Biochemist: The target is an N-acetyltransferase from Shewanella, or possibly one domain of it, and the binder is a 93-residue miniprotein.

Target: MNRFPTLSSERLVLNETTADDAQAVFELFSDKRVTEYYDLDVFDSIGQALDLIEGDSRKALDNQMLRWAVREKSSEDYIGSYIGGCGINRFEPDRHVAVIGYEFSRAFWGKGYATEAITSVIEFAFSSSCPSTVNRIEAYTMMGNLASESLLLKLGFKAEGILREHSFWKGRYHDLTLFSLLKKDHIAQQ

Starting design: MITAEQLRELTPRQLLILFEGMMGRLLRIMARYRAWRRRSRGDSERRRRRVRRRFQERFRESYELLRMLALEIGSEEMLREVEKHDEDEFFRE

Modelled complex:
């Protein structure tokens, strides 16, 4: 595990986020629409983006997290657009669980990019290339995030229930919906 | 969208990390444009001009941020390193 894994799909490359992505990461998380259902305040400094990138890189070295920069494959405009981040926010090795997360730039919503990227992450998580054994993938969504809920259901996740006041941030408690995908169910649907 | 004020809020370490990242980005833009030119010899003149302008836009974005960073860091050497990458010379037909 000396190298951050690169994933590829029909239209996308998923690879390590680096400091040259800081402007794109800052623009992503300074958009109120992107952070509406997320426990992160809107960024107002590129330093926050640099801190996030450095922190994610450090956690990846320790096999705690694997979050990819998602990029369009581009042959003509060439610098493939950074369109978002997705991946494994944490591993829970004792339970053989990976918890996933994702954020996509609003300009790229409605084009199937999120589905394509997260499918690649699911395939990786259940593969022998993953640095942790994974039987179950979990995703937590804030109540009312219908787009994320619809996406997870389309990917074969099952809604398991509402976790009442499961998170606390900005001085209030938030209900989350737990979604899960089992390896055996994913393989059966291939 | 990154302002000079936002750069002044960064630590010296953060400024250097960002400069290195953006320099790598500029060099990748240049390498990919060269590769595209080799692949696009059969394209129409209109298409070639359109794609070149897109590359030029990306180049300018990275170049201007690099200049701002070199000035904020206060390194004459870094500023010279940035300024040796001339847009007009590099994109000359």
């Amino acid at each position: 595990m000396n190298r951050f894994p690169t994933l590829s799909s029909e239209r996308l490359v998923l690879n390590e986020t680096t400091a040259d992505d800081a402007q794109a990461v800052f623009e992503l998380f300074s958009d109120k629409r992107v952070t509406e259902y997320y426990d992160l305040d809107v960024f107002d400094s590129i330093g926050q983006a640099l801190d996030l990138i450095e922190g994610d890189s450090r956690k990846a070295l320790d096999n705690q997290m694997l979050r990819w920069a998602v990029r369009e494959k581009s042959s003509e405009d060439y610098i493939g657009s950074y369109i978002g981040g997705c991946g494994i926010n944490r591993f829970e090795p004792d339970r053989h669980v990976a918890v996933i997360g994702y954020e996509f730039s609003r300009a790229f919503w409605g084009k199937g990019y999120a589905t394509e990227a997260i499918t690649s992450v699911i395939e990786f998580a259940f593969s022998s290339s993953c640095p942790s054994t994974v039987n179950r993938i979990e995703a937590y969504t804030m109540m009312g995030n219908l787009a994320s809920e619809s996406l997870l259901l389309k990917l074969g996740f099952k809604a398991e229930g509402i976790l009442r006041e499961h998170s606390f941030w900005k001085g209030r408690y938030h209900d989350l919906t737990l979604f899960s995908l089992l390896k055996k169910d994913h393989i059966a649907q291939q | 969208m990154i302002t000079a004020e936002q750069l002044r809020e960064l630590t010296p370490r953060q400024l250097l990390i960002l400069f290195e990242g953006m320099m790598g980005r500029l060099l990748r833009i240049m390498a990919r444009y060269r590769a595209w030119r080799r692949r696009s010899r059969g394209d129409s003149e209109r298409r070639r001009r359109r794609v070149r302008r897109r590359f030029q836009e990306r180049f300018r974005e990275s170049y201007e941020l690099l200049r701002m960073l070199a000035l904020e860091i206060g390194s004459e050497e870094m500023l010279r390193e940035v300024e040796k990458h001339d847009e007009d010379e590099f994109f000359r037909e």

Where does the binder sit?

Structural biologist: On a helical patch of the target that includes Ala19, Asp20, Gln23, Ile46, Leu50 and Glu54, and on the neighbouring loop from Ser75 to Ile79. All structures and binding effects here are predicted from computer models, not measured. Each round mutates the working design, the best so far, and is compared with it.

Biochemist: How does predicted affinity change with Arg32→Asp, in the binder's second helix?

Structural biologist: It falls. Arg32 rests against the target's Tyr78 and hydrogen-bonds to its backbone, whereas the Asp variant has no reliable placement. A negative charge may be unwelcome near the target's Glu76 and Asp77. Arg32 stays.

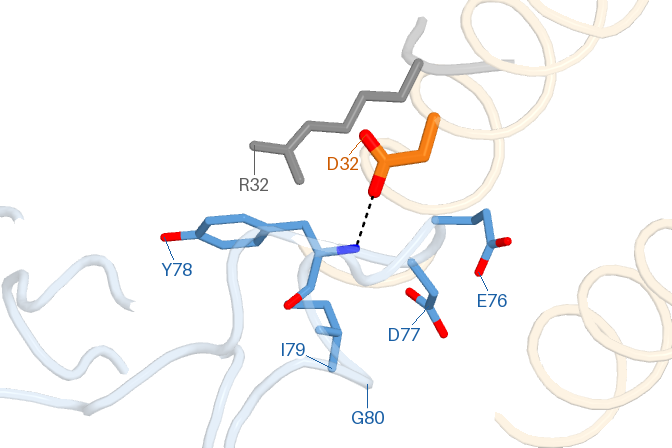
Arg32→Asp beside target residues Glu76 to Gly80, with the old side chain gray, the new one orange and the target's residues blue. Each close-up shows one of several predicted models, with close polar atoms joined by dashes; the discussion ignores those that don't recur across predictions.

Biochemist: Does Glu9→Val, in the first helix, improve recognition of the target?

Structural biologist: No, predicted recognition worsens, so Glu9 remains. Both side chains only graze the target's Ser45, and the contacts don't explain the loss.

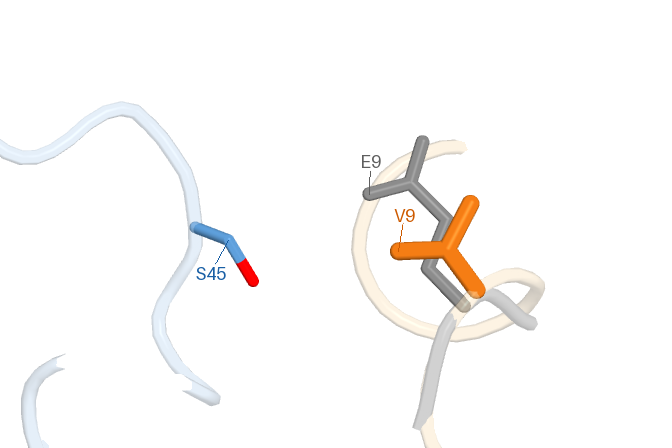
Glu9→Val with the target's Ser45.

Biochemist: Good or bad for binding: Leu18→Met?

Structural biologist: Very bad, as modelled. Leu18, in the second helix, lies against the target's Leu50; with Met, the binder's position becomes uncertain. Both are hydrophobic, so the branched shape of Leu probably fits better than a flexible chain. Leu18 is kept.

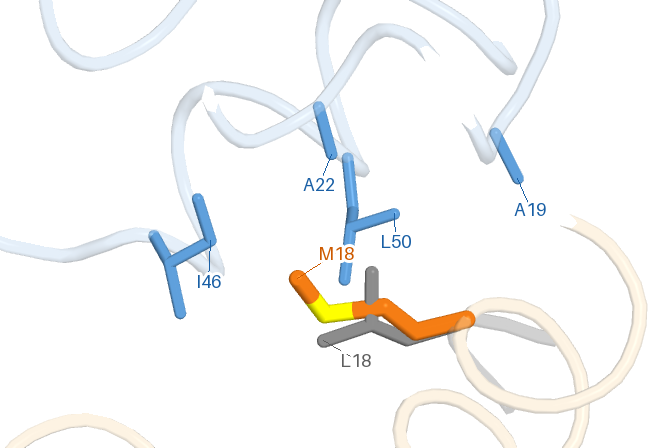
Leu18→Met with the target's Ala19, Ala22, Ile46 and Leu50.

Biochemist: Suppose we introduce Ile2→Ser. What happens to binding?

Structural biologist: Predicted binding decreases sharply. Ile2, in the binder's opening loop, nestles against the target's Gln23 and Ile46, and the Ser variant yields no convincing complex. A small polar residue presumably cannot replace that nonpolar surface, so Ile2 stays.

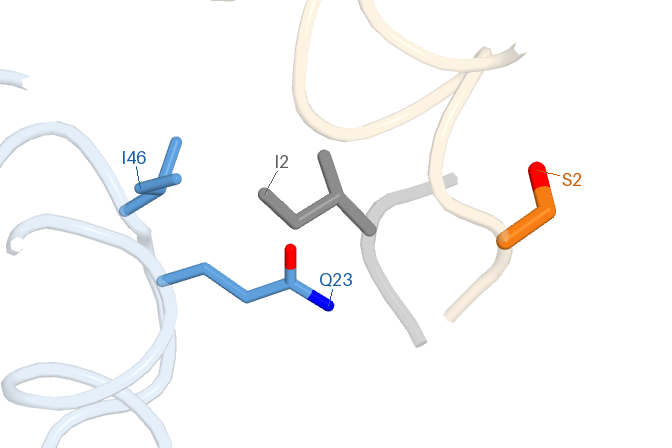
Ile2→Ser, laid onto the earlier design's pose, with the target's Gln23 and Ile46.

Biochemist: What does Met22→Phe do to predicted affinity?

Structural biologist: It rises. Both residues lean on the target's Asp20 from the second helix. Elsewhere, the binder's Gln6 gains a hydrogen bond to the target's Gln23, and its Gln14 gains one to the backbone of Gly47. The rigid ring may seat the binder more favorably. Phe22 joins the working design.

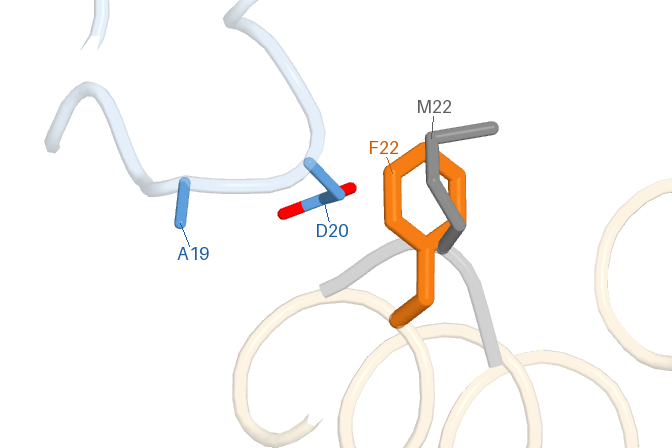
Met22→Phe with the target's Ala19 and Asp20.

Biochemist: Is the target recognized better with Ile17→Tyr?

Structural biologist: Yes, predicted recognition improves. Ile17, also in the second helix, only brushes the target's Ala19, Leu50 and Glu54. Tyr presses against those and Ile53, and hydrogen-bonds to the Glu54 backbone, apparently filling underused space. The binder's Arg13 also gains a salt bridge to Asp51, while its Leu18 takes over from Gln14 against Leu50. Tyr17 is carried forward.

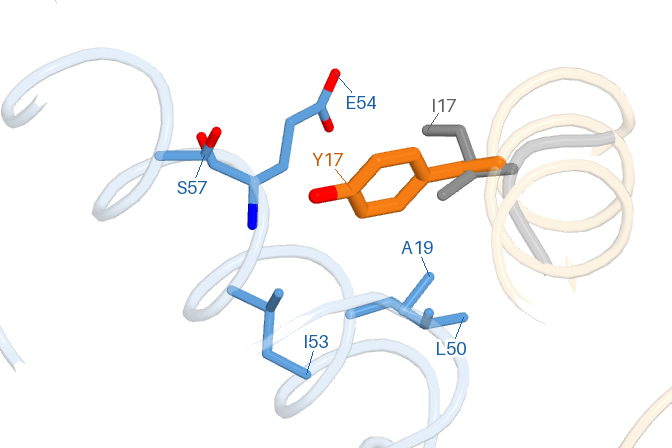
Ile17→Tyr with the target's Ala19, Leu50, Ile53, Glu54 and Ser57.

Biochemist: Is Gln6→Tyr, in the first helix, good or bad for binding?

Structural biologist: Bad, by prediction. Gln6 hydrogen-bonds to the target's Gln23, while Tyr merely skims Gln23 and Ile46. The ring seems to give up a polar partner without finding useful packing in return. We retain Gln6.

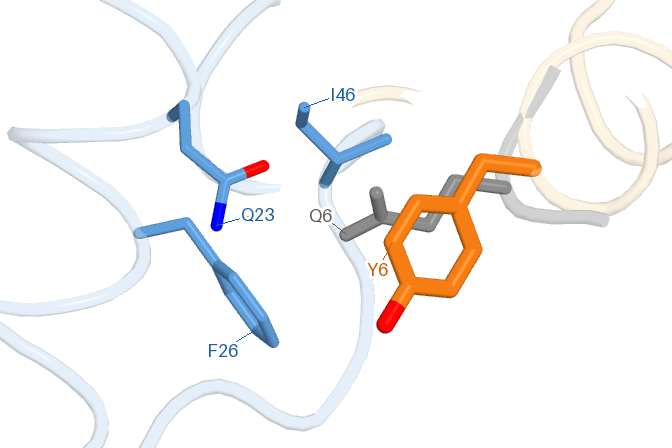
Gln6→Tyr with the target's Gln23, Phe26 and Ile46.

Biochemist: If we make Arg25→Met, what happens to binding?

Structural biologist: It is expected to decrease. Met preserves this second-helix position's packing against the target's Asp20 and Ile79, but cannot form Arg's salt bridge to Asp20. The binder's Arg13 also ends up near the target's like-charged Arg58. The lost charge pair is a likely cause, and Arg25 stays.

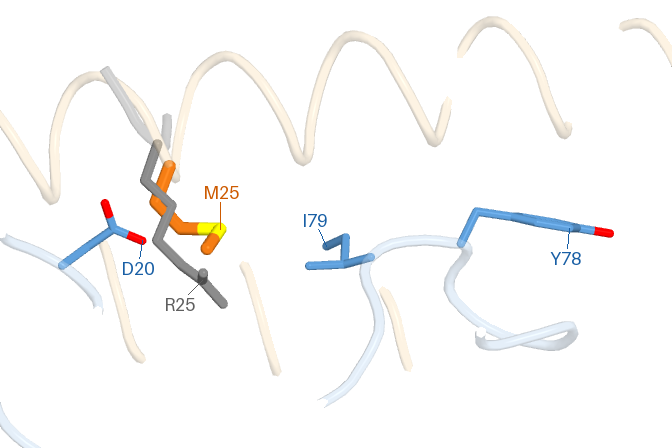
Arg25→Met with the target's Asp20, Tyr78 and Ile79.

Biochemist: Describe the change in predicted affinity from Arg54→Glu, in the binder's third helix.

Structural biologist: It holds about steady. Arg lies against the target's Glu76, whereas Glu lies against Tyr78. Tolerating a charge reversal suggests that this position contributes little electrostatically here. The working design keeps Arg54.

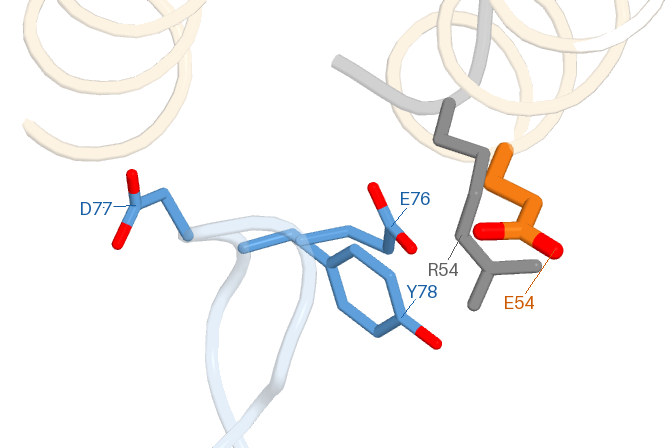
Arg54→Glu with the target's Glu76, Asp77 and Tyr78.

Biochemist: Does Glu83→Leu confer better recognition?

Structural biologist: No, predicted recognition is essentially unaffected. Neither residue at this spot in the binder's fourth helix makes lasting contact with the target, so the added hydrophobic surface has no partner there. Glu83 remains.

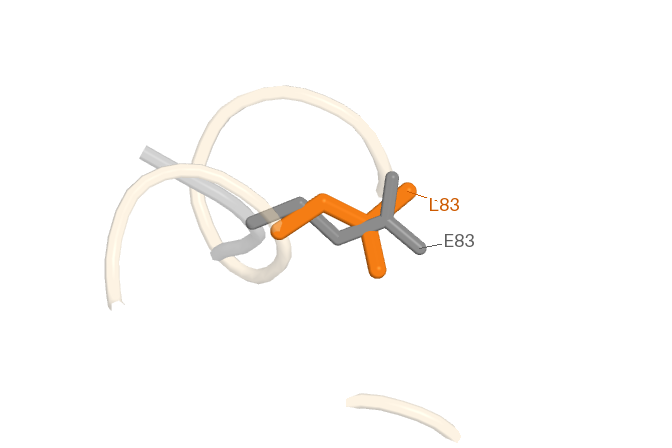
Glu83→Leu, with no target residue close enough to draw.

Biochemist: Good or bad for binding: Gly21→Lys?

Structural biologist: Very bad, the models say. Gly21, in the second helix, lightly touches the target's Ala19 and Asp20. Lys does pack against Ala19, but the binder's Ile2 loses Gln23, its Leu10 loses Ile46, and its Tyr17 loses Ile53. A long side chain probably wedges the surfaces apart, so Gly21 stays.

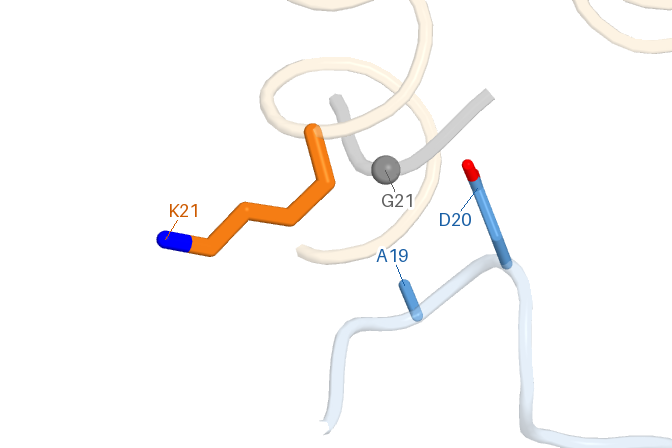
Gly21→Lys with the target's Ala19 and Asp20.

Biochemist: Say we introduce Arg54→Lys in the binder. How does binding respond?

Structural biologist: Predicted binding stays about where it is. Lys keeps the positive charge but has only glancing contact with the target's Glu76, where Arg packs. As with Glu, the position appears forgiving. Arg54 is left in place.

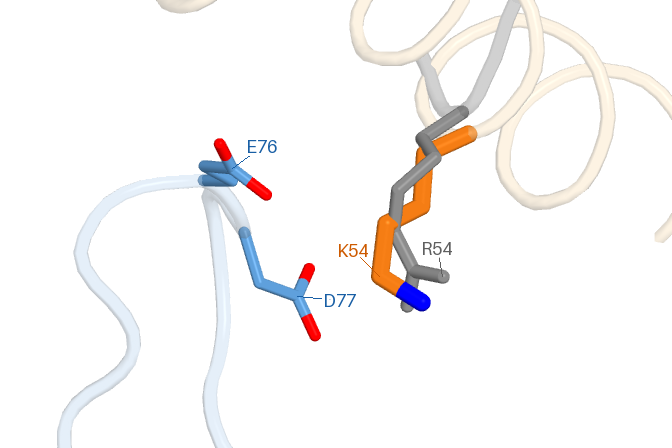
Arg54→Lys with the target's Glu76 and Asp77.

Biochemist: How does Tyr17→Trp affect predicted affinity?

Structural biologist: It falls steeply. Trp still covers the target's Ala19, Leu50, Ile53 and Glu54, but lacks Tyr's hydrogen bond to the Glu54 backbone. The binder's Gln14 regains Leu50 but loses its bond to Gly47, while Gln6 loses its bond to Gln23 and Arg13 its bridge to Asp51. The bulkier ring may shift the binder out of register. We keep Tyr17.

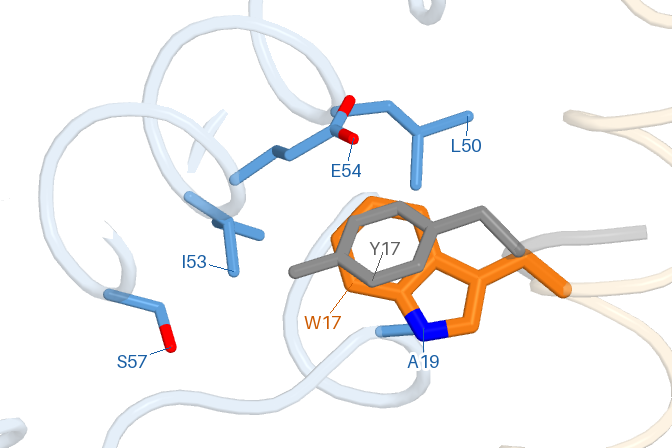
Tyr17→Trp with the target's Ala19, Leu50, Ile53, Glu54 and Ser57.

Biochemist: Does Phe22→Tyr improve recognition?

Structural biologist: No, predicted recognition worsens. Tyr keeps the packing on the target's Asp20 and adds a hydrogen bond to its backbone, but the bond between the binder's Gln6 and the target's Gln23 disappears. Accommodating the hydroxyl may cost more than it returns. Phe22 stays.

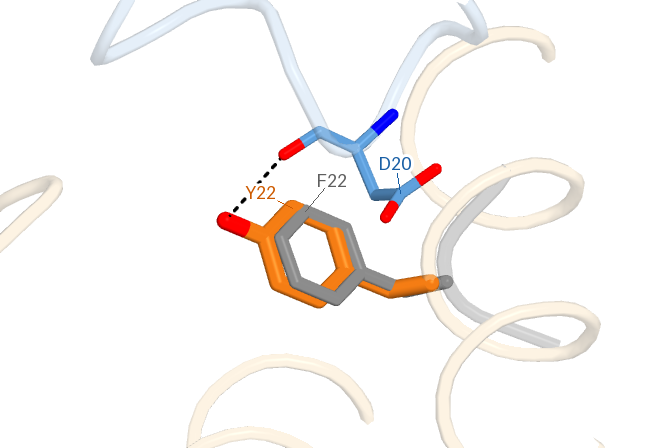
Phe22→Tyr with the target's Asp20.

Biochemist: Good or bad for binding: Arg32→Ala together with Ser62→Ala?

Structural biologist: Good, as computed, and both enter the working design. Ala32 still packs against the target's Tyr78, without Arg's backbone hydrogen bond. Position 62, in the third helix, has no stable target contact either way. Ala generally favors helices, which might help, but the contacts don't explain the gain and neither mutation can be credited alone. The result does suggest that the earlier Asp32 suffers from more than losing Arg's bond.

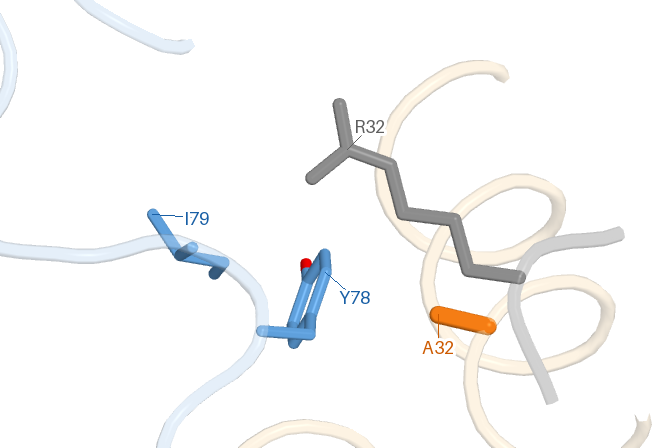
Arg32→Ala with the target's Tyr78 and Ile79.

Biochemist: Suppose we introduce Ala32→Glu and Met78→Lys in the binder. What happens to binding?

Structural biologist: Predicted binding decreases, so neither is adopted. Glu32 rests on the target's Tyr78 as Ala does, and the binder's position 78, in its fourth helix, has no persistent target contact as Met or Lys. An acid at 32 near the acidic loop would fit the Asp result, but Lys78 could instead disturb the binder's own packing.

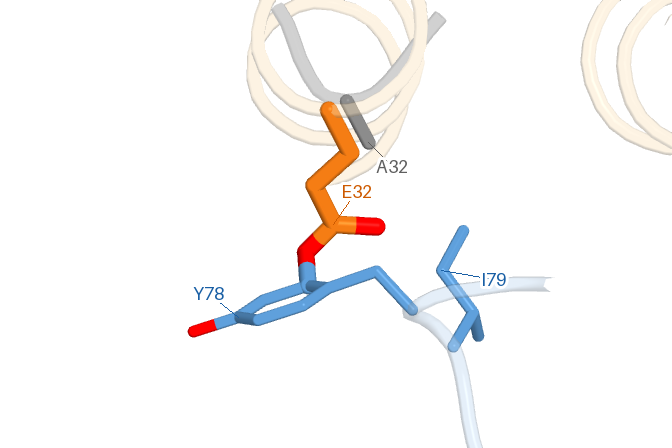
Ala32→Glu with the target's Tyr78 and Ile79.

Biochemist: What is the change in predicted affinity with Tyr63→His and Asp88→Glu?

Structural biologist: It holds roughly steady. These positions, in the binder's third and fifth helices, make no sustained contact with the target before or after, which fits the lack of effect. The working design is unchanged.

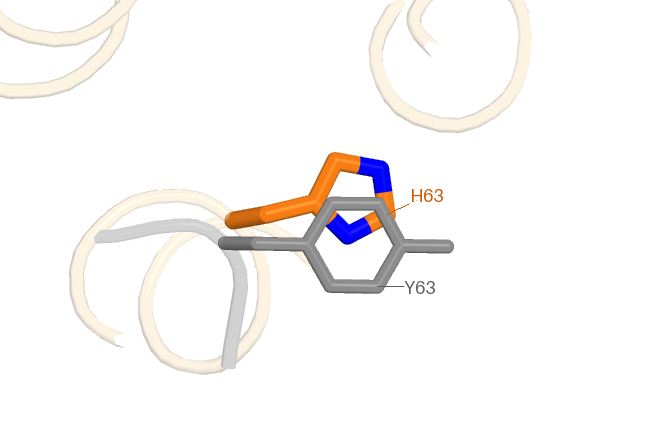
Tyr63→His, with no target residue close enough to draw.

Biochemist: Which design is best overall?

Structural biologist: The one carrying Ile17→Tyr, Met22→Phe, Arg32→Ala and Ser62→Ala. It is predicted to bind far better than the starting design, and its interface is modelled with confidence.

Final design: MITAEQLRELTPRQLLYLFEGFMGRLLRIMAAYRAWRRRSRGDSERRRRRVRRRFQERFREAYELLRMLALEIGSEEMLREVEKHDEDEFFRE

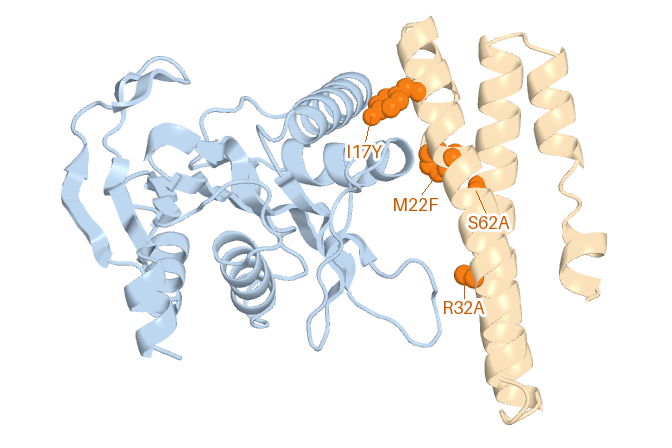
The whole final complex, with the target pale blue, the binder pale orange and the side chains that differ from the start as orange spheres.

Biochemist: So what does this target want from a binder?

Structural biologist: The predictions favor closely fitted packing on its helical patch: the binder's Ile2 against Gln23 and Ile46, Leu10 and Leu18 against Leu50, Tyr17 across Ala19, Leu50, Ile53 and Glu54, and Phe22 against Asp20. Position 21 seems to need to stay tiny. At the target's Tyr78, Ala32 suffices alongside the binder's Ile29 and Phe55.

They also favor positive and polar partners for the target's acids. The binder's Arg25 and Arg28 pair with Asp20, Arg13 with Glu54, and Gln14 with Asp51. Its Arg47 and Arg50 meet Glu76, and its Arg54 and Arg58 meet Asp77, although 54 tolerates substitution and, of these, only Arg25 has a replacement showing a predicted cost.

The models argue against a small polar residue at binder position 2, Tyr at 6 or 22, Val at 9, Trp at 17, Met at 18 or 25, a long side chain at 21, and probably any acid at 32. An extra local contact is not expected to help when it loosens the rest of the interface.